# Nanobody design against a glucosyl-3-phosphoglycerate phosphatase

The target is the glucosyl-3-phosphoglycerate/mannosyl-3-phosphoglycerate phosphatase from Luteitalea.

Target sequence: MRLIVTDLDGSLIDHDTYLADAARPALDAARAAGVPIVPCSSKTLAEMRRLVVQVDLVPAPLIVENGGALWFPADWPRLPPGTAALGDRSALLILGADVAWLRPRLDLVAAATGTSARGFSRMTDAEVAHRTGLTLDVAALARKRQFSEPFLCEGDEVPLRTLDDAARRVGARVTRGGRFFHLTGDTDKGVAVNVLRACCPPGVRLLGLGDAPNDISLLKAVDDPVIVPGVAGTLHPDLVAALPLASHASSTGPFGWNAAVLDWLVATEPQR

Starting nanobody, numbered sequentially along the chain: EVQLVESGGGLVQAGGSLRLSCVASGITSSLLFMAWYRQPPGNERDWVATIYSSNIRYADSVKGRFTVSRDNAKNTLYLQMNSLEPEDTATYYCWDVVNRIWGQGTLVTVSS

Folding the sequences together gives this model.
Amino acid sequence: MRLIVTDLDGSLIDHDTYLADAARPALDAARAAGVPIVPCSSKTLAEMRRLVVQVDLVPAPLIVENGGALWFPADWPRLPPGTAALGDRSALLILGADVAWLRPRLDLVAAATGTSARGFSRMTDAEVAHRTGLTLDVAALARKRQFSEPFLCEGDEVPLRTLDDAARRVGARVTRGGRFFHLTGDTDKGVAVNVLRACCPPGVRLLGLGDAPNDISLLKAVDDPVIVPGVAGTLHPDLVAALPLASHASSTGPFGWNAAVLDWLVATEPQR
Amino acid sequence: EVQLVESGGGLVQAGGSLRLSCVASGITSSLLFMAWYRQPPGNERDWVATIYSSNIRYADSVKGRFTVSRDNAKNTLYLQMNSLEPEDTATYYCWDVVNRIWGQGTLVTVSS
Repeated sequence: MRLIVTDLDGSLIDHDTYLADAARPALDAARAAGVPIVPCSSKTLAEMRRLVVQVDLVPAPLIVENGGALWFPADWPRLPPGTAALGDRSALLILGADVAWLRPRLDLVAAATGTSARGFSRMTDAEVAHRTGLTLDVAALARKRQFSEPFLCEGDEVPLRTLDDAARRVGARVTRGGRFFHLTGDTDKGVAVNVLRACCPPGVRLLGLGDAPNDISLLKAVDDPVIVPGVAGTLHPDLVAALPLASHASSTGPFGWNAAVLDWLVATEPQR
Repeated sequence: EVQLVESGGGLVQAGGSLRLSCVASGITSSLLFMAWYRQPPGNERDWVATIYSSNIRYADSVKGRFTVSRDNAKNTLYLQMNSLEPEDTATYYCWDVVNRIWGQGTLVTVSS
């Protein structure tokens, strides 16, 4: 069995256009080969369900909110222990912390660091759309958080390490994705990838693709890691440092993603 | 090679308590992705509880009575079982999700 686990924005999805059109050949080739594609993102389940339809992906597991949960489509063959059925025959495995548990801890982190942190729960859909560049309807989906609280610090720039140290003292974590910090439980993308692998047949081969430091854990958990260059055509230095043996996509975004996936599908094609 | 050894099973009266231990050897995962299962006599293994990183979940039949905890210094996973009922009679197994390894099991018998 072969499986592709991929970050979305800046990897499968073009950073500027928010489209995956350049990756269509690889998406079609993976479908024809029966290779599932598992999106692995900071996005909510609501955002991811919409995206899967827009990109026309075959039903496969979703890793949502930076590893806060694993979602499984109907009739997925093996569910990890502790997975709970949803009303539509899909299932959810919670790996992170409930956002209701996280929100008061954002206040504690803000107090401990002397910052004015403001999370998505305290913003309107319009405010989120304005600050993210998302459309209003997509911003509404991005606000449907279950296992993470994206936030901004108003005022002076606060180092990530300072925020994360404060979060760790209250049992949480802080990571950075683009302009936003994300408060989460003790999980990451790699935790979710490891759990997903454990419910696959022995000898499953995983391709991983990502472009940002929050993908380091994903890329460390797969068999074949690929770093996708950023918009300027350069590799993120933190990824290169953390993953010195990873392959590099030849181009940015979905163009590089497409080529890397096509090459991998050929290189890993079952004998006979 | 990873090995899992359960202990702490035995005979207990209904309403009583037991603490099961699962000791891991040869492991580097620090017991991050673990599950407890039980197999009642003549039945298949049933899920009891999981621990995924910091997230702990329980089967409805044991929720509120059983507690999972972990001691990384001892490479040991615990299952604290309180308010035991005769229906809790089973062989209890720990399972390492990442390494896909079962322990040998420990028998719990709850008498009425």

All structures and binding outcomes here were computed, and none was measured in an experiment.

## Design 1: Phe33→Met

Replacing Phe33 with Met in the nanobody's CDR1 left predicted affinity essentially unchanged. The phenylalanine had rested against Val191 on a target helix. Methionine kept that contact and also reached the target's Asn194 and Val195.

A flexible, nonpolar side chain could apparently stand in for the ring on this partly hydrophobic surface, but touching more residues brought no advantage. The starting sequence remained the working design.

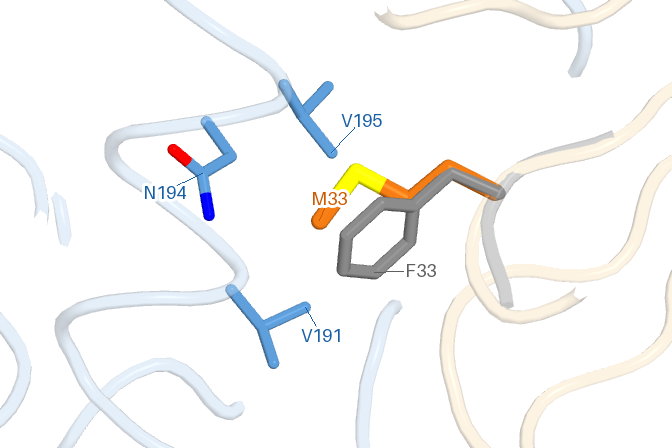
Phe33→Met beside target Val191, Asn194 and Val195, with the old side chain in gray, the new one in orange and target residues in blue. Dashes in these pictures mark polar contacts in a single prediction; a bond that most other predictions lack is treated as absent in the text.

## Design 2: Thr28→Asn

Thr28→Asn, also in CDR1, was predicted to improve binding. Neither threonine nor asparagine made a lasting contact with the target, and elsewhere the binder's Asn55 stopped touching target Ile94.

The contacts do not explain the gain. An indirect effect on the shape of the loop is possible, but that is only a guess. Asn28 was carried forward in the new working design.

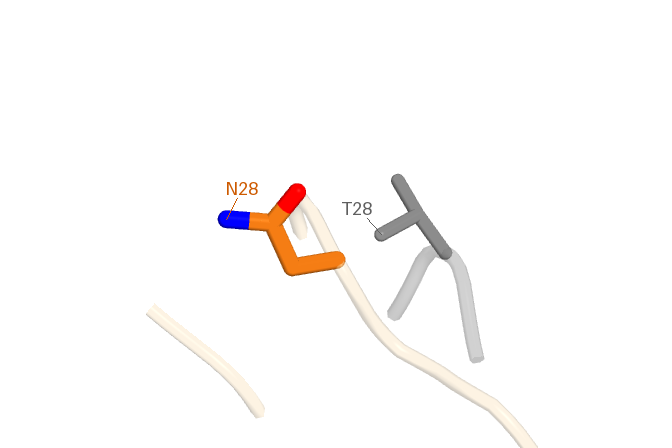
Thr28→Asn, with the old binder laid onto the new pose and no target residue near enough to be drawn.

## Design 3: Ser54→Tyr/Val98→Leu/Asn99→Lys

The predicted effect of Ser54→Tyr/Val98→Leu/Asn99→Lys was neutral. In CDR2, Ser54 had hydrogen-bonded to target Asp186, and tyrosine gave up that bond to lie against target Trp101. In CDR3, Val98 had only grazed target Ala198, whereas the longer leucine settled against Asn194 and Val195 on the same helix. Position 99 stayed clear of the target with either side chain.

Elsewhere, binder Asn55 regained target Ile94, and binder Arg57 met target Gly82 and Ala84. However, the binder's Ala35 and Tyr37 came away from target Pro81, and its Phe33 from target Asn194. Gains and losses may have cancelled, and the working design stayed as it was.

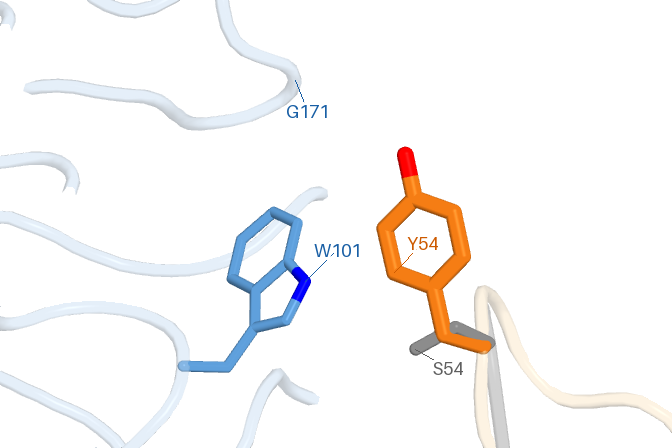
Ser54→Tyr near target Trp101 and Gly171, with the old binder laid onto the new pose.

## Design 4: Phe33→Trp/Ser54→Thr/Asn55→Ser

With Phe33→Trp/Ser54→Thr/Asn55→Ser, predicted affinity fell sharply. The complex could not be modelled reliably, so only the old contacts offer clues.

In the working design, Phe33 lay against target Val191, Asn194 and Val195, and Ser54 bonded to target Asp186. Asn55 touched target Leu95 and hydrogen-bonded to the backbone of Gly96. Tryptophan may have been too bulky beside the helix, or serine too short to reach that backbone. The three effects could not be separated, and the set was discarded.

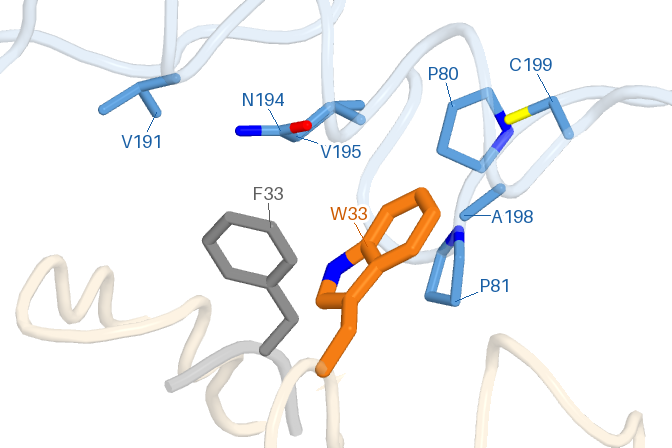
Phe33→Trp among target Pro80, Pro81, Val191, Asn194, Val195, Ala198 and Cys199.

## Design 5: Leu32→Lys/Phe33→Tyr/Ser54→Tyr

Predicted binding was stronger after Leu32→Lys/Phe33→Tyr/Ser54→Tyr. All three new side chains engaged target Asp186. Leu32 had made no regular contact, but lysine formed a salt bridge with the aspartate, despite coming close to the target's positively charged Arg173. Tyr33 kept the ring's contact with target Val191 and added a hydrogen bond to the Asp186 backbone. Tyr54 exchanged serine's hydrogen bond for packing against both Asp186 and target Trp101.

There were other shifts, including the loss of binder Arg100's bond to the target Ala198 backbone. Surrounding the acidic residue with complementary groups plausibly outweighed such losses, although no single replacement can take the credit. All three entered the working design.

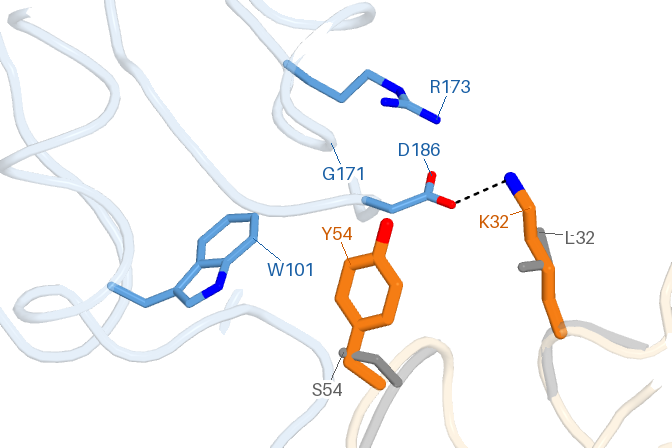
Ser54→Tyr and Leu32→Lys near target Trp101, Gly171, Arg173 and Asp186, with the old binder laid onto the new pose.

## Design 6: Asn55→Asp

On its own, Asn55→Asp was predicted to impair binding. Aspartate still touched target Ile94, but asparagine's hydrogen bond to the backbone of target Gly96 disappeared. Binder Tyr52 also lost its packing on target Pro81, and binder Arg57 left target Ala84, while binder Tyr33 picked up target Leu95.

Asparagine and aspartate are nearly the same size, which points to chemistry as the cause. An amide can donate a hydrogen bond to a backbone carbonyl, whereas a carboxylate cannot, and its charge is costly beside nonpolar residues. Asn55 was retained.

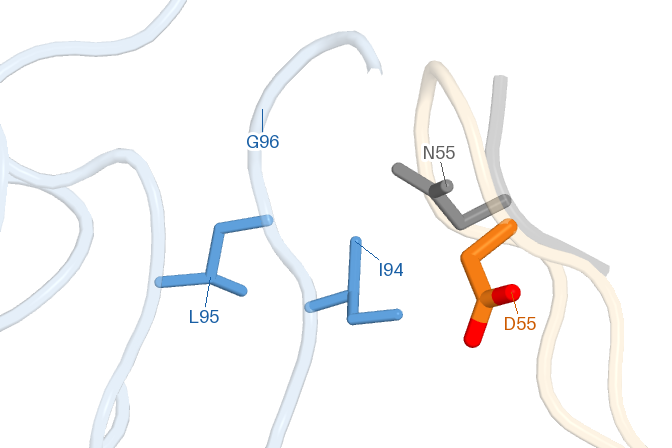
Asn55→Asp beside target Ile94, Leu95 and Gly96.

## Design 7: Tyr33→Phe/Thr50→Arg/Asn55→Leu

Tyr33→Phe/Thr50→Arg/Asn55→Leu had a strongly negative predicted effect, and no dependable binding pose emerged. Two replacements removed polar groups from residues that had bonded to the target backbone, Tyr33 at Asp186 and Asn55 at Gly96. The third put a long, charged arginine where a compact threonine had sat against target Pro81 and Gly82.

Phenylalanine had already been tolerated at position 33, so crowding at 50 or the missing amide at 55 seemed the likelier culprit. None of the three was kept.

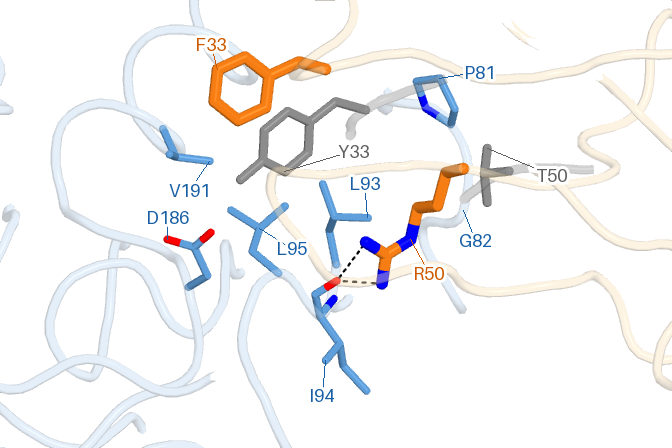
Thr50→Arg and Tyr33→Phe with target Pro81, Gly82, Leu93, Ile94, Leu95, Asp186 and Val191.

## Design 8: Tyr52→Phe/Asn55→Ser

The CDR2 pair Tyr52→Phe/Asn55→Ser made predicted binding much weaker. Here too the nanobody could not be placed with confidence.

Tyr52 had done two jobs, nestling against target Pro81, Leu93 and Leu95 while hydrogen-bonding to the Pro81 backbone. Phenylalanine offers the ring without the hydroxyl, and serine may again have fallen short of target Gly96. The pair may thus have released both backbone anchors, though Ser55 was also present in design 4 and could account for much of the damage. The working design was unchanged.

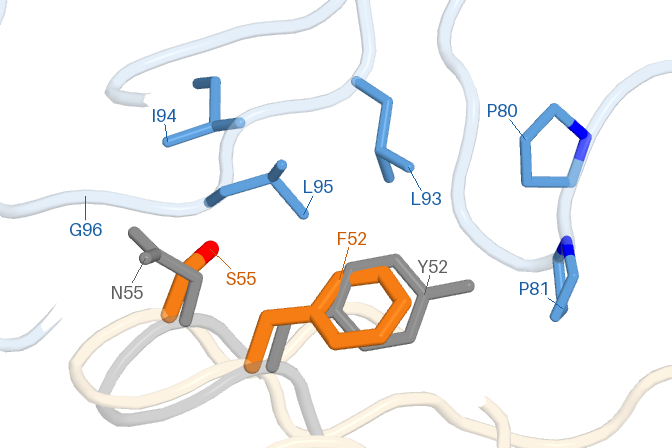
Tyr52→Phe and Asn55→Ser near target Pro80, Pro81 and the stretch from Leu93 to Gly96.

## Design 9: Arg57→Tyr

Predicted affinity held about level with Arg57→Tyr. This CDR2 arginine had touched target Gly82 and Ala84 and bonded to the Gly82 backbone. Tyrosine stayed against Gly82, reached target Leu93 and bonded to the backbone of target Ile94 instead.

Meanwhile, the binder's Tyr37 and Thr50 lost target Pro81, and its Trp47 lost target Gly82. A positive charge did not seem essential at 57, but the ring's new contacts may have been offset by a looser hold on the proline loop. Arg57 stayed.

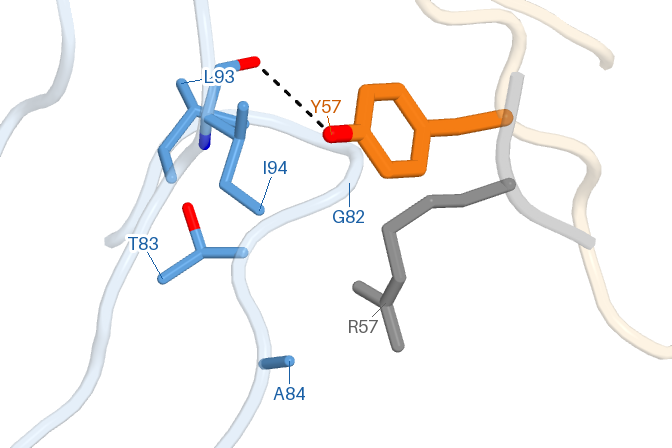
Arg57→Tyr beside target Gly82, Thr83, Ala84, Leu93 and Ile94.

## Design 10: Thr50→Ala/Val98→Leu/Asn99→Lys

Predicted affinity rose with Thr50→Ala/Val98→Leu/Asn99→Lys. Alanine kept threonine's contact with target Pro81 but no longer reached Gly82. Leu98 touched target Asn194 as valine had, and Lys99, like the asparagine before it, made no stable contact.

Around them, binder Tyr52 reached target Val195 and binder Ser53 formed a hydrogen bond with target Asp186. Binder Asn55 lost target Ile94, and binder Arg57 lost target Ala84 and its bond to Gly82.

A smaller residue at 50 may have let the proline loop seat better. The same CDR3 pair had brought no net gain in design 3, but the surrounding sequence differed, so alanine's role was not isolated. This became the working design.

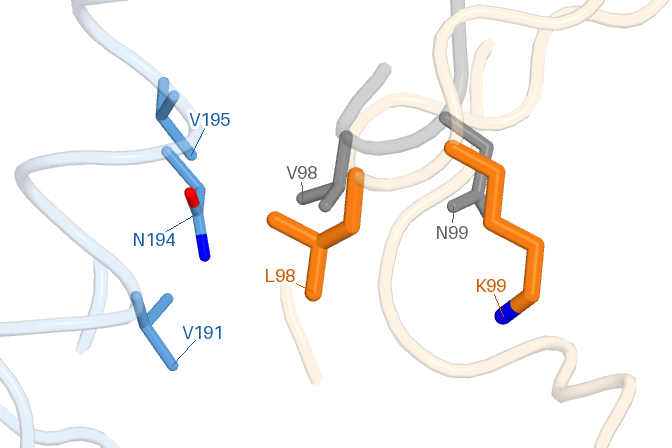
Val98→Leu and Asn99→Lys near target Val191, Asn194 and Val195.

## Design 11: Tyr52→Ile/Tyr54→Lys/Asn55→Trp

Tyr52→Ile/Tyr54→Lys/Asn55→Trp was predicted to impair binding severely. No trustworthy complex was obtained.

Each original residue had hydrogen-bonded to the target backbone: Tyr52 at Pro81, Tyr54 at Asp186 and Asn55 at Gly96. Isoleucine is hydrophobic enough for the target's Leu93, Leu95 and Val195, but lacks tyrosine's reach and hydroxyl, while tryptophan is far larger than asparagine. Altering so much of CDR2 probably spoiled its fit, and the replacements were dropped.

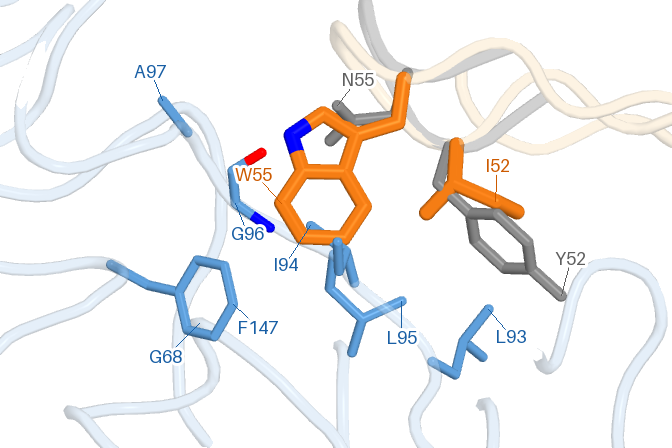
Tyr52→Ile and Asn55→Trp laid onto the earlier pose, near target Gly68, Leu93 through Ala97, and Phe147.

## Design 12: Tyr33→Ala/Tyr52→Pro/Arg57→Tyr

A large drop in predicted affinity followed Tyr33→Ala/Tyr52→Pro/Arg57→Tyr. The modelling again gave no convincing pose.

Alanine removed the ring that had covered target Val191, along with the bond to target Asp186. Proline removed the side chain that had linked the target's Pro81 backbone to its hydrophobic patch, and may also have distorted CDR2. Since Arg57→Tyr had been neutral alone, losing the two tyrosines was the more likely cause. The working design stood.

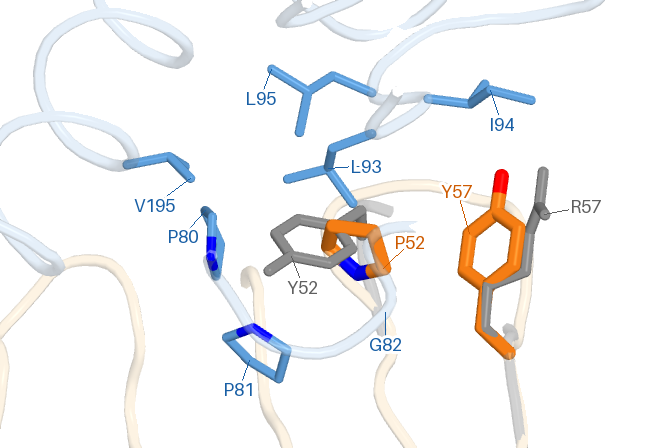
Tyr52→Pro and Arg57→Tyr laid onto the earlier pose, with target Pro80 through Gly82, Leu93 through Leu95, and Val195.

## Design 13: Lys32→Arg/Ala50→Ser/Arg57→Lys

Predicted binding was far weaker with Lys32→Arg/Ala50→Ser/Arg57→Lys. Arg32 preserved the salt bridge to target Asp186 but came near the like charge of target Arg173. Lys57 touched target Gly82 as arginine had, while Ser50 lost alanine's contact with target Pro81.

Binder Tyr52 also lost its bond to the Pro81 backbone and its contact with target Val195, and binder Arg100 stopped packing on target Ala198. New bonds from Tyr33 to target Leu95 and from Arg100 to target Asn194 did not compensate. Lys32 had also approached Arg173 in design 5, so the disturbed grip around Pro81 seemed a better explanation than repulsion alone. These chemically conservative replacements were not adopted.

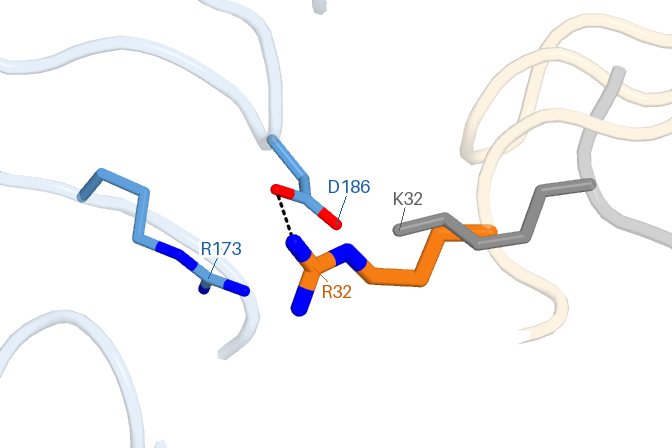
Lys32→Arg near target Arg173 and Asp186.

## Design 14: Leu98→Arg

Leu98→Arg made no appreciable difference to predicted binding. Leucine had simply leaned on target Asn194. Arginine formed salt bridges with target Asp186 and Asp188, touched Val191, and made hydrogen bonds involving backbone atoms with Asp186 and Asn194.

However, it also approached target Arg173, and the pose shifted. Binder Lys32 and Tyr33 gained contacts, but Trp47 lost target Gly82, Tyr52 lost target Val195, and Ser53 lost its bond to target Asp186. Repulsion, the cost of stripping water from charges and these losses may have consumed any benefit. Leu98 remained.

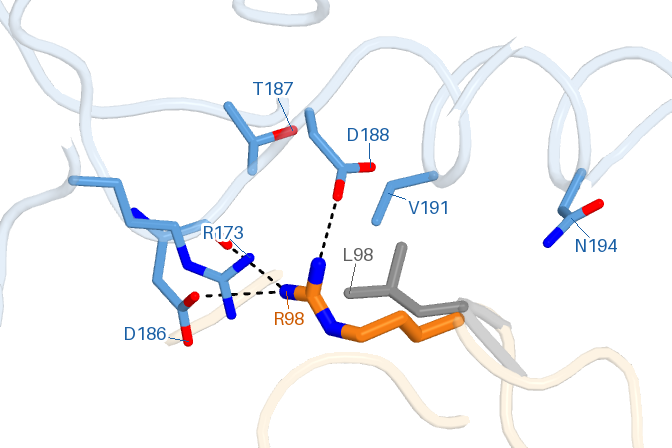
Leu98→Arg with target Arg173, Asp186, Thr187, Asp188, Val191 and Asn194, the old binder laid onto the new pose.

## Design 15: Ser53→Asn/Tyr54→Phe

For Ser53→Asn/Tyr54→Phe, the predicted effect was positive. Ser53 had bonded to the side chain of target Asp186. The longer asparagine bonded to both its side chain and its backbone, and packed against it too. Tyr54 had touched target Ala97 and bonded to the Asp186 backbone, whereas phenylalanine had no persistent contact. Binder Asn55 gained a bond to the backbone of target Leu95.

Asn53 appeared to take over the backbone bond from Tyr54, perhaps with better geometry, though neither replacement was tested alone. Both were carried into the working design.

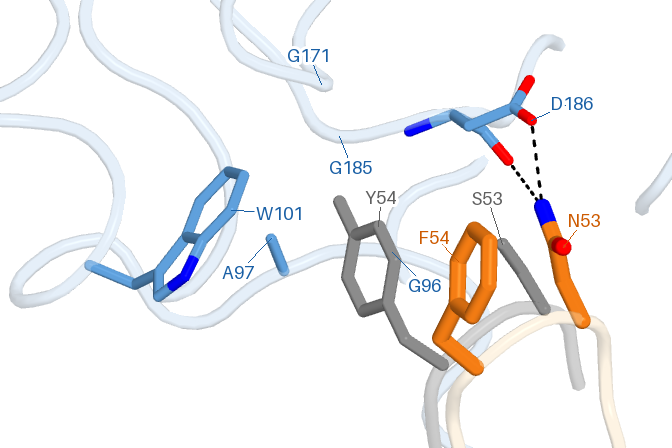
Tyr54→Phe and Ser53→Asn near target Gly96, Ala97, Trp101, Gly171, Gly185 and Asp186.

## What the target wants from a binder

Design 15 was the best overall, with a confidently modelled interface and far stronger predicted binding than the start. It differed from the starting nanobody by Thr28→Asn/Leu32→Lys/Phe33→Tyr/Thr50→Ala/Ser53→Asn/Ser54→Phe/Val98→Leu/Asn99→Lys.

Final sequence: EVQLVESGGGLVQAGGSLRLSCVASGINSSLKYMAWYRQPPGNERDWVAAIYNFNIRYADSVKGRFTVSRDNAKNTLYLQMNSLEPEDTATYYCWDVLKRIWGQGTLVTVSS

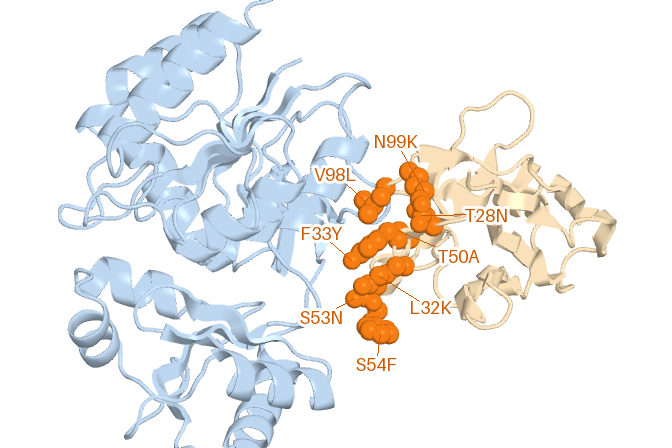
The final complex, with the target in pale blue, the binder in pale orange and the side chains that differ from the start as orange spheres.

The predictions favor a snug seat for target Pro81, formed by binder Ala35, Tyr37, Trp47 and a small residue such as alanine at 50. They also favor tyrosine at binder position 52, bonding to the Pro81 backbone while covering target Leu93, Leu95 and Val195. Binder position 55 appears to need asparagine's neutral amide for the target backbone at Leu95 and Gly96. Every design that changed 52 or 55 had weaker predicted binding, although only Asn55→Asp was tested alone.

At target Asp186, the predictions favor a positive charge from binder Lys32 and hydrogen bonds from Asn53. Along the target helix, they favor a sizeable side chain such as Tyr33 on Val191, with Leu98 against Asn194 and Val195. Binder Arg100, never varied, bonded to the target backbone at Ala198 and Cys200. Binder positions 54, 57 and 98 accepted quite different side chains, and Asn28 helped for reasons the contacts did not reveal.

The predictions argue against an acid at 55 and, less directly, against arginine or serine at 50 and tryptophan or alanine at 33. Extra salt bridges near target Arg173 brought no predicted gain when existing contacts were given up to make them.